# Replacements in a minibinder against a DUF2218 protein

The target was the DUF2218 domain-containing protein from Sedimenticola thiotaurini.

Target sequence: MMTVTHIATGTGDIYLKKLCHYFARQVPATYSGTKARIEFPFAPCYIDIDQRQMKISIETDNQDALTEAENRLTEQLARLTQQDASTIRWVRSEPL

Starting binder: MSLSEKLERLRERVAGSPRLQRKYDENMRRYRRMSPEQERELDEILRDMGFLEDEEDGDEFFLNYIANFFRKVA

The two are predicted to dock like this:
Amino acid sequence: MMTVTHIATGTGDIYLKKLCHYFARQVPATYSGTKARIEFPFAPCYIDIDQRQMKISIETDNQDALTEAENRLTEQLARLTQQDASTIRWVRSEPL
Amino acid sequence: MSLSEKLERLRERVAGSPRLQRKYDENMRRYRRMSPEQERELDEILRDMGFLEDEEDGDEFFLNYIANFFRKVA
Repeated sequence: MMTVTHIATGTGDIYLKKLCHYFARQVPATYSGTKARIEFPFAPCYIDIDQRQMKISIETDNQDALTEAENRLTEQLARLTQQDASTIRWVRSEPL
Repeated sequence: MSLSEKLERLRERVAGSPRLQRKYDENMRRYRRMSPEQERELDEILRDMGFLEDEEDGDEFFLNYIANFFRKVA
């Protein structure tokens, strides 16, 4: 199962760093340029940004862990973007 | 650093920009009126997200961020 969210933003570079800072207290998290990786115990989380959006993706077969990760990321994204959590939408798919 | 220390350093940097100075002054008016509970909440968010670790976030981004926080509590 794969999940992806896209956040429309011109400040994705700042958001990427802040997300890494937050999660680095609990798990390994690194970033370089426009890419980041947060090493959740169940799967890596990837962040990719450009001038118009930030993409966050996770792939795992552990559906409960995936739901928890989506919830944790949504909470921090809402704090960073100062938007209501309901505006953050995750789209799940099965990779082939 | 503390939030008060970051704001003091920012005061010196905005002096060269009338636009940033106006944003800073409005934020400081609201900051001075915060309850102790509101101040603790703001400090917690800023520390958790790493805003207080350095000054690399960009001065305008930071001023806009805390302005939005004040809007929510007004």

All structures and binding outcomes here were computed, not measured.

## 1. Positions 47, 53 and 61

Phenylalanine in place of the binder's Arg47, aspartate in place of Glu53 and isoleucine in place of Phe61 were computed to be strongly negative for binding against the starting sequence. Phe61 had rested on target Thr11, Ile14 and Tyr15, while Glu53 lay against target His21, which Arg47 only grazed. The mutant could not be placed reliably. Losing the ring at 61 was a plausible cause, though not an isolated one.

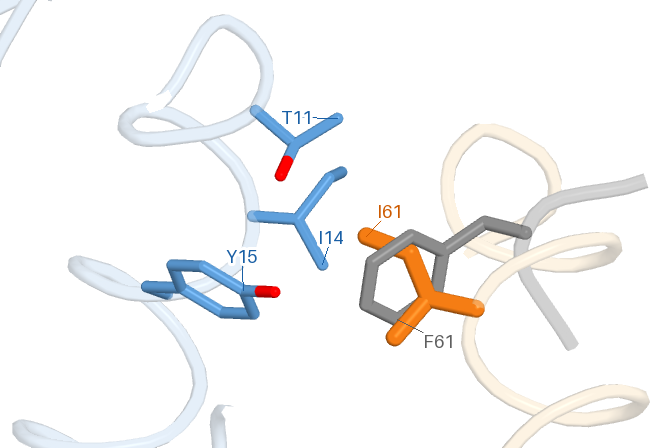
Isoleucine in place of Phe61 by target Thr11, Ile14 and Tyr15, with the old side chain gray, the new one orange and target residues blue. The close-ups each come from a single predicted structure, whose polar contacts are dashed; a bond that most other predictions lack is treated as absent in the text.

## 2. Position 65

With phenylalanine in place of Tyr65, the binder was predicted to engage the target less strongly than the parent sequence did. The tyrosine had hydrogen-bonded to the backbone of target Arg79 and leaned on target Leu80 and Gln82. No dependable complex emerged, but phenylalanine lacks only the hydroxyl, so that hydrogen bond probably mattered in this background.

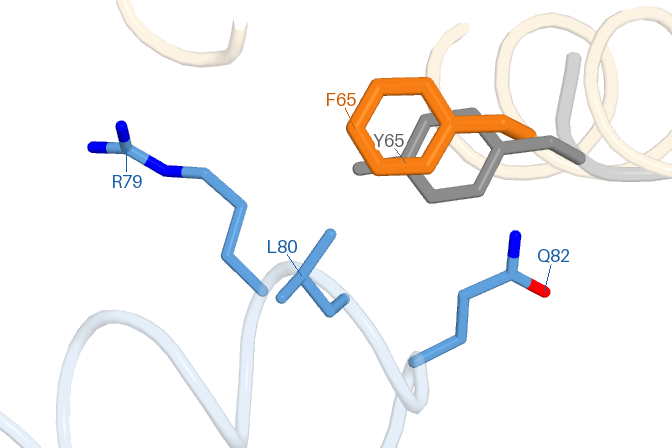
Phenylalanine in place of Tyr65, with target Arg79, Leu80 and Gln82.

## 3. Positions 53, 65 and 67

Once it carried aspartate in place of Glu53, phenylalanine in place of Tyr65 and glutamine in place of Ala67, the binder was modelled as binding more loosely. Its position on the target was uncertain. Ala67 had made no lasting contact, and the missing hydroxyl at 65 may have sufficed for the loss, leaving the other replacements hard to judge.

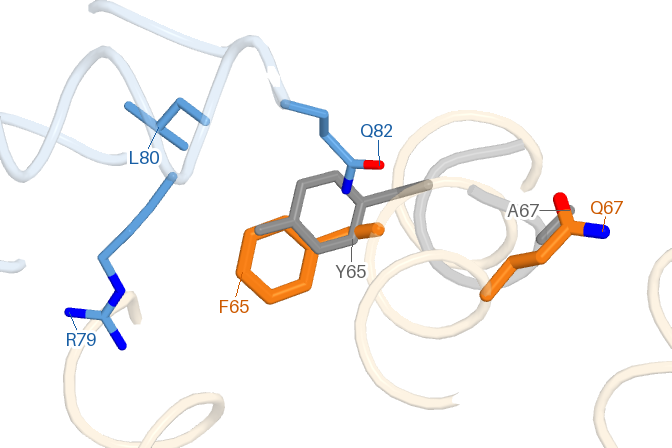
Phenylalanine in place of Tyr65 and glutamine in place of Ala67, with target Arg79, Leu80 and Gln82.

## 4. Position 61

Leucine in place of Phe61 rendered the binder less sticky toward the target in the prediction. There was no trustworthy geometry to inspect. Since leucine is also hydrophobic, the patch formed by target Thr11, Ile14 and Tyr15 seemed to need something more specific, perhaps the reach and flat face of the ring.

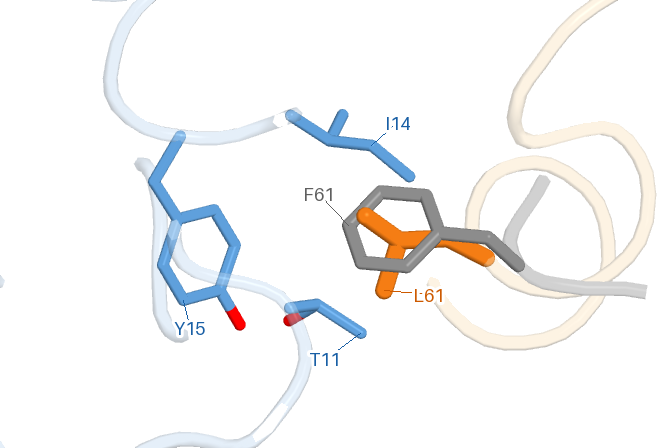
Leucine in place of Phe61, with target Thr11, Ile14 and Tyr15.

## 5. Positions 48, 51 and 57

What alanine in place of Asp48, glutamate in place of Phe51 and tryptophan in place of Asp57 did was sharply reduce predicted binding. Asp48 had touched target Tyr22 and formed salt bridges with target Arg25 and Arg79. Phe51 had lain against target Lys18, whose charge Asp57 paired with. The mutant found no convincing fit, perhaps because it shed two paired carboxylates and an aromatic contact at once.

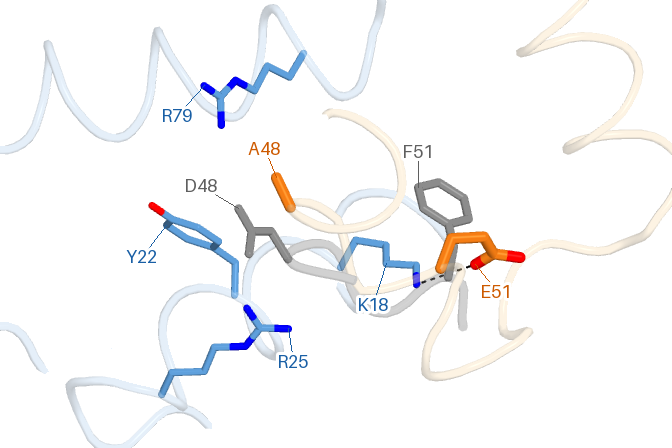
Alanine in place of Asp48 and glutamate in place of Phe51, with target Lys18, Tyr22, Arg25 and Arg79.

## 6. Positions 44, 51 and 53

Aspartate in place of Glu44, glutamine in place of Phe51 and asparagine in place of Glu53 were computed as heavily negative for binding. Glu44 had only brushed target Arg79, whereas the binder's loop residues Phe51 and Glu53 met target Lys18 and His21, respectively. A polar glutamine may have covered the lysine's aliphatic stem poorly, but without a reliable complex the blame could not be divided.

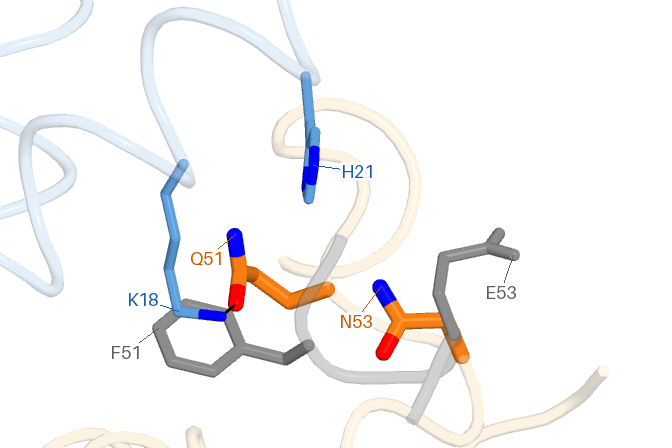
Glutamine in place of Phe51 and asparagine in place of Glu53, with target Lys18 and His21.

## 7. Positions 48, 64 and 65

The mutant with isoleucine in place of Asp48, phenylalanine in place of Asn64 and histidine in place of Tyr65 was predicted to engage far less strongly than the parent sequence. Its docking remained unresolved. Isoleucine cannot pair with target Arg25 and Arg79, and histidine might fall short of the target backbone that Tyr65 had reached. Both seemed likelier causes than the loss of Asn64, which merely skimmed target Gln82.

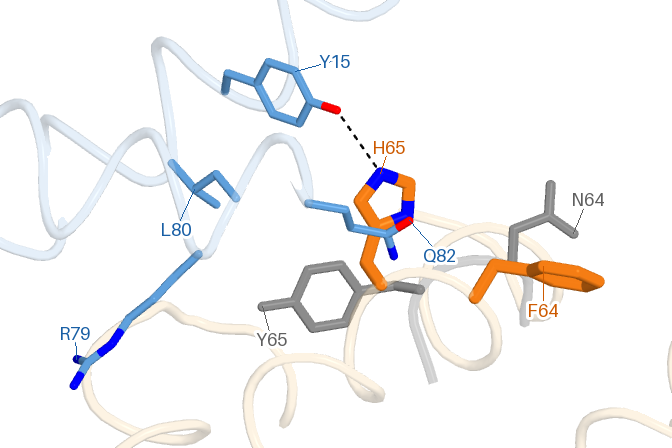
Histidine in place of Tyr65 and phenylalanine in place of Asn64, with target Tyr15, Arg79, Leu80 and Gln82.

## 8. Position 57

With asparagine in place of Asp57, the binder was expected to bind about as before. The neutral amide let go of target Lys18, but binder Glu55 took over the salt bridge, and binder Lys72 gained a hydrogen bond to the backbone of target Gln82. The target lysine apparently accepted more than one acidic partner. The starting binder remained the parent sequence.

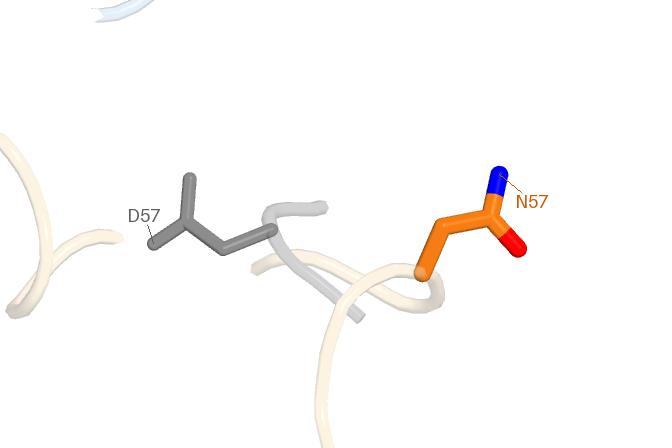
Asparagine in place of Asp57, with the old binder superimposed on the new pose.

## 9. Position 58

Glutamate in place of Gly58 made the modelled binder stickier toward the target. The glycine, in the binder's fourth helix, had made no persistent contact. Glu58 lay against target Ile14 and formed a salt bridge with target Lys18, which Asp57 released; binder Lys72 also engaged target Gln82. The gain may have come from the added packing and from glutamate's greater helix propensity. This mutant became the parent sequence.

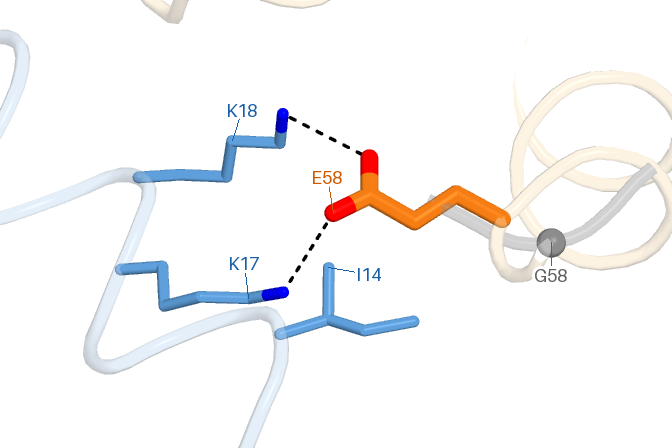
Glutamate in place of Gly58, with target Ile14, Lys17 and Lys18.

## 10. Positions 45, 65 and 69

Together, aspartate in place of Ile45, phenylalanine in place of Tyr65 and tyrosine in place of Phe69 boosted predicted binding. Where Ile45 had hardly reached target Arg79, Asp45 formed a salt bridge. Phe65 gave up the hydrogen bond to that arginine's backbone but stayed against target Leu80 and Gln82, and position 69 remained marginal.

Elsewhere, binder Met49 shifted from target Lys18 and Tyr22 to Arg79, binder Asp57 regained target Lys18, and binder Glu58 left target Ile14. The Asp45 bridge plausibly outweighed the missing hydroxyl, though no mutant tested it alone. All three replacements were carried forward.

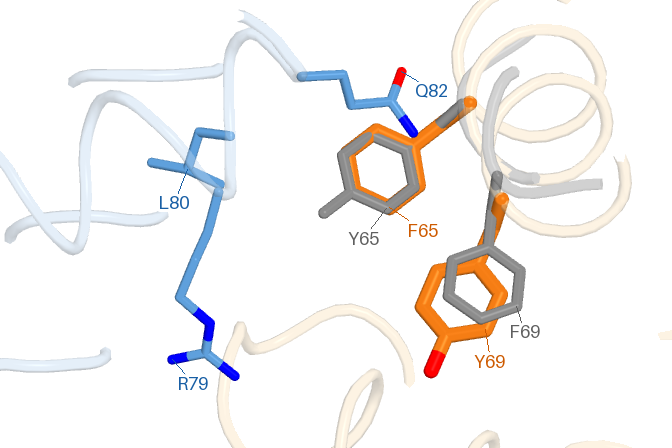
Phenylalanine in place of Tyr65 and tyrosine in place of Phe69, with target Arg79, Leu80 and Gln82.

## 11. Positions 53, 61 and 65

Arginine in place of Glu53, tyrosine in place of Phe61 and alanine in place of Phe65 were computed to be strongly negative against the new parent sequence. No credible complex formed. Alanine presumably uncovered target Leu80 and Gln82, and a hydroxyl at 61 may have crowded its patch. Glu53 no longer held a regular contact, but arginine brought positive charge toward an already basic surface.

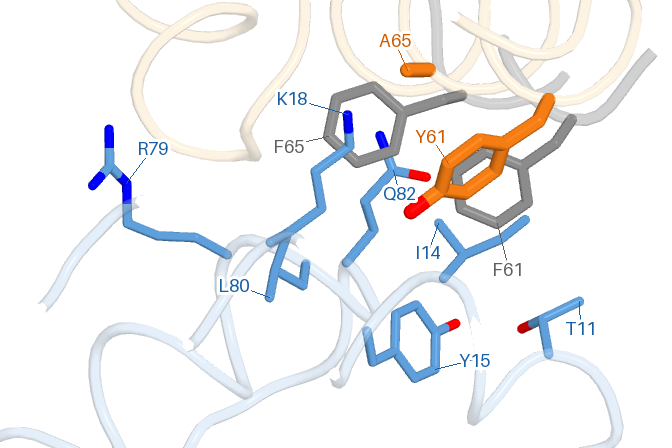
Tyrosine in place of Phe61 and alanine in place of Phe65, overlaid on the earlier pose, with target residues including Ile14, Tyr15, Leu80 and Gln82.

## 12. Position 61

With methionine in place of Phe61, the binder was predicted to engage far less strongly than the parent sequence did. The flexible chain kept target Ile14 and Tyr15 but missed Thr11. Farther off, binder Asp48 lost its salt bridge to target Arg79, and binder Met49 lost its packing there, suggesting that the ring helped seat the whole interface. New contacts, including binder Met49 with target Tyr22, did not compensate.

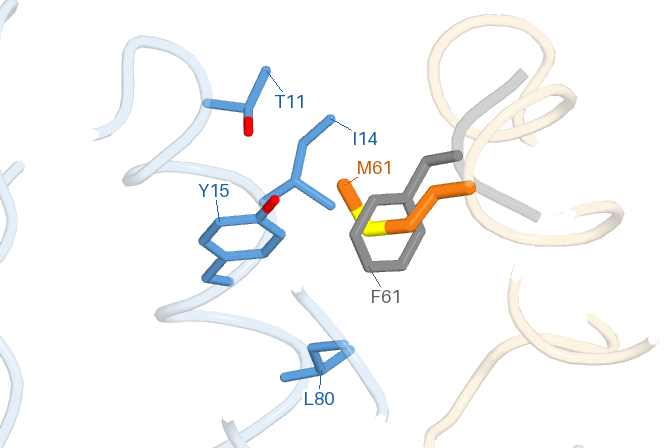
Methionine in place of Phe61, the old binder overlaid on the new pose, with target Thr11, Ile14, Tyr15 and Leu80.

## 13. Positions 47, 49 and 51

Given methionine in place of Arg47 and valine in place of both Met49 and Phe51, the binder was expected to bind more loosely. Val49 reached target Arg79 and Leu80, but Val51 lost the ring's contacts with target Lys18 and Leu80. The Met47 backbone bonded to target Arg25, and binder Glu53 picked up target His21 and Lys18 as binder Asp57 let go. These polar gains seemingly could not repay the lost aromatic packing, though position 51 was not tested alone.

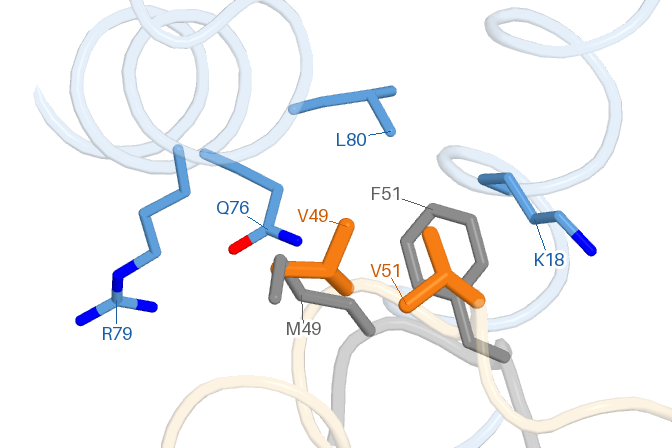
Valine in place of both Met49 and Phe51, with target Lys18, Gln76, Arg79 and Leu80.

## 14. Position 61

Leucine in place of Phe61, now in the current parent sequence, rendered the modelled binder much less sticky. Like methionine, it held target Ile14 and Tyr15 without reaching Thr11, and the same links from binder Asp48 and Met49 to target Arg79 disappeared. Two different aliphatic chains giving one pattern strengthened the case that the ring's shape mattered.

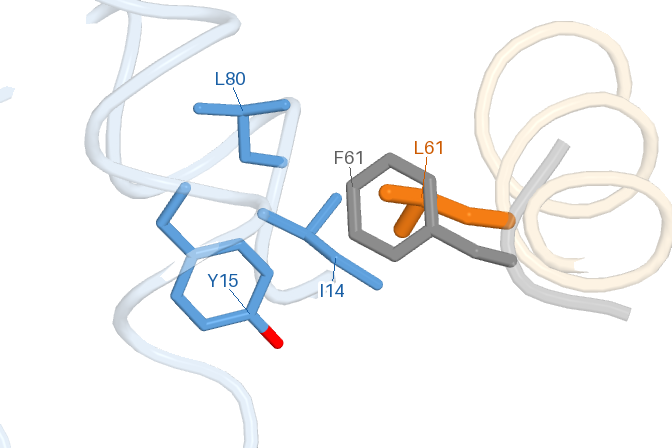
Leucine in place of Phe61, the old binder overlaid on the new pose, with target Ile14, Tyr15 and Leu80.

## 15. Position 34

What leucine in place of Met34 did was improve predicted binding. Neither side chain at this binder loop position stayed in touch with the target, and the only contact change was that target Lys18 paired with binder Glu58 instead of Asp57. The contacts did not really explain the gain; an effect on the binder's own fold was possible. Leu34 joined the parent sequence.

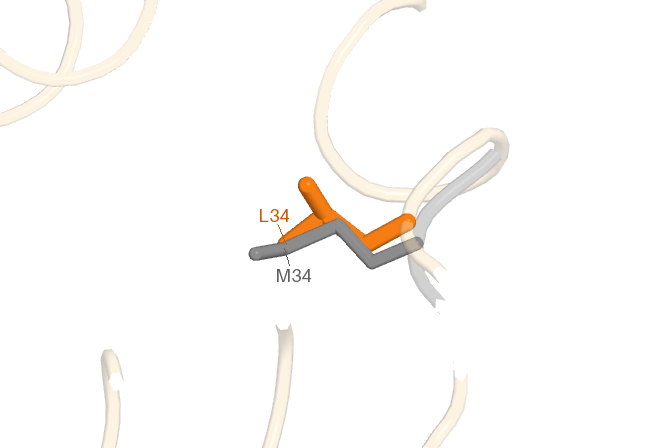
Leucine in place of the binder's Met34.

## 16. Position 55

Aspartate in place of Glu55 was computed to be essentially flat for binding. The glutamate had no settled partner on the target, and the shorter acid only grazed target Lys17. Keeping the charge at a peripheral loop position apparently changed little, and the replacement was not retained.

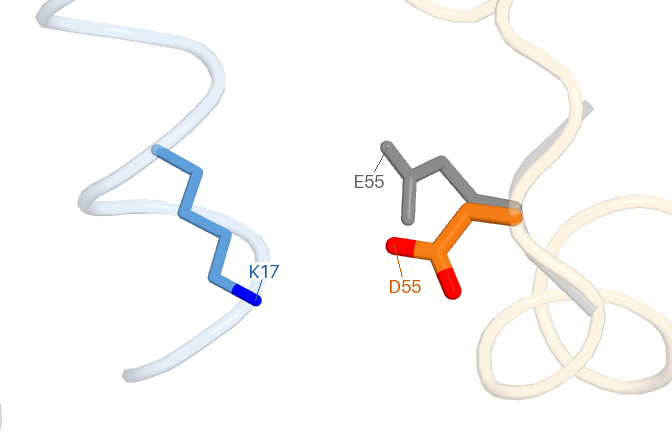
Aspartate in place of Glu55, with target Lys17.

## 17. Position 39

The mutant with arginine in place of Glu39 was predicted to engage less strongly than the parent sequence. Neither residue made sustained contact with the target, although target Lys18 switched from binder Glu58 back to Asp57. Direct contacts offered no clear explanation. The charge reversal may have weakened long-range attraction to the basic site or disturbed the binder's third helix.

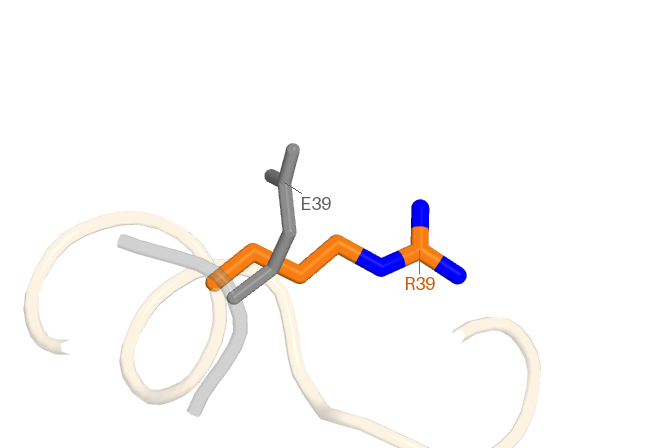
Arginine in place of the binder's Glu39.

## 18. Position 38

With alanine in place of Gln38, the binder was expected to bind much as before. Neither side chain held on to the target, and both suit a helix, which probably accounted for the indifference. The parent sequence stayed unchanged.

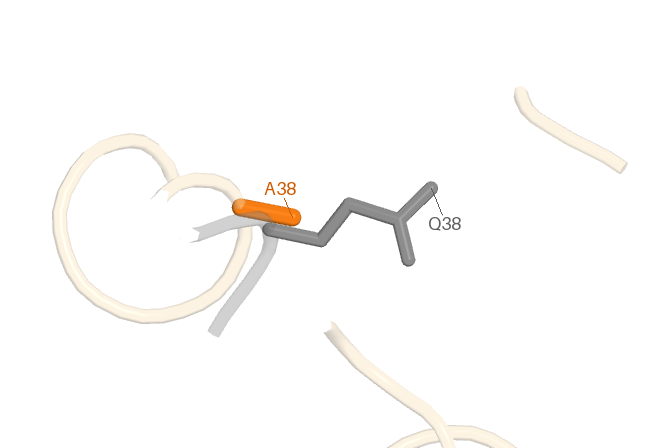
Alanine in place of the binder's Gln38.

## The final design and what the target wants

The best design was mutant 15, predicted to bind far better than the start. It carried Leu34, Asp45, Glu58, Phe65 and Tyr69.

Final binder: MSLSEKLERLRERVAGSPRLQRKYDENMRRYRRLSPEQERELDEDLRDMGFLEDEEDEDEFFLNFIANYFRKVA

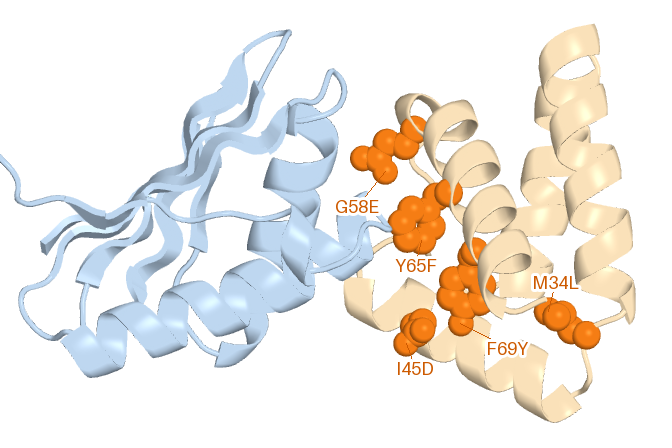
The final complex, with the target pale blue, the binder pale orange and side chains that differ from the start as orange spheres.

The predictions favored acids facing the target's basic residues: Asp48 between target Arg25 and Arg79, Asp45 on target Arg79, and Glu58 on target Lys18. Several acids could serve that lysine, but Glu58 could also lie against target Ile14.

They also favored aromatic packing. The clearest preference was phenylalanine at binder position 61, spanning target Thr11, Ile14 and Tyr15. Phe51 on target Lys18 and Leu80, and a six-membered ring at 65 on target Leu80 and Gln82, looked valuable too, though that evidence came from combined replacements. Around these, binder Met49 leaned on target Arg79, the binder's Gly50 backbone bonded to target Lys18, and binder Asn68 and Lys72 supplied hydrogen bonds to target Gln82. Away from the interface, leucine was preferred to methionine at 34.

The models argued against aliphatic residues at 61, arginine at 39 and, less directly, small or polar residues at 51 and uncharged ones at 48. Removing the hydroxyl at 65 was unfavorable alone and came out ahead only alongside Asp45 and Tyr69, in a binder already carrying Glu58.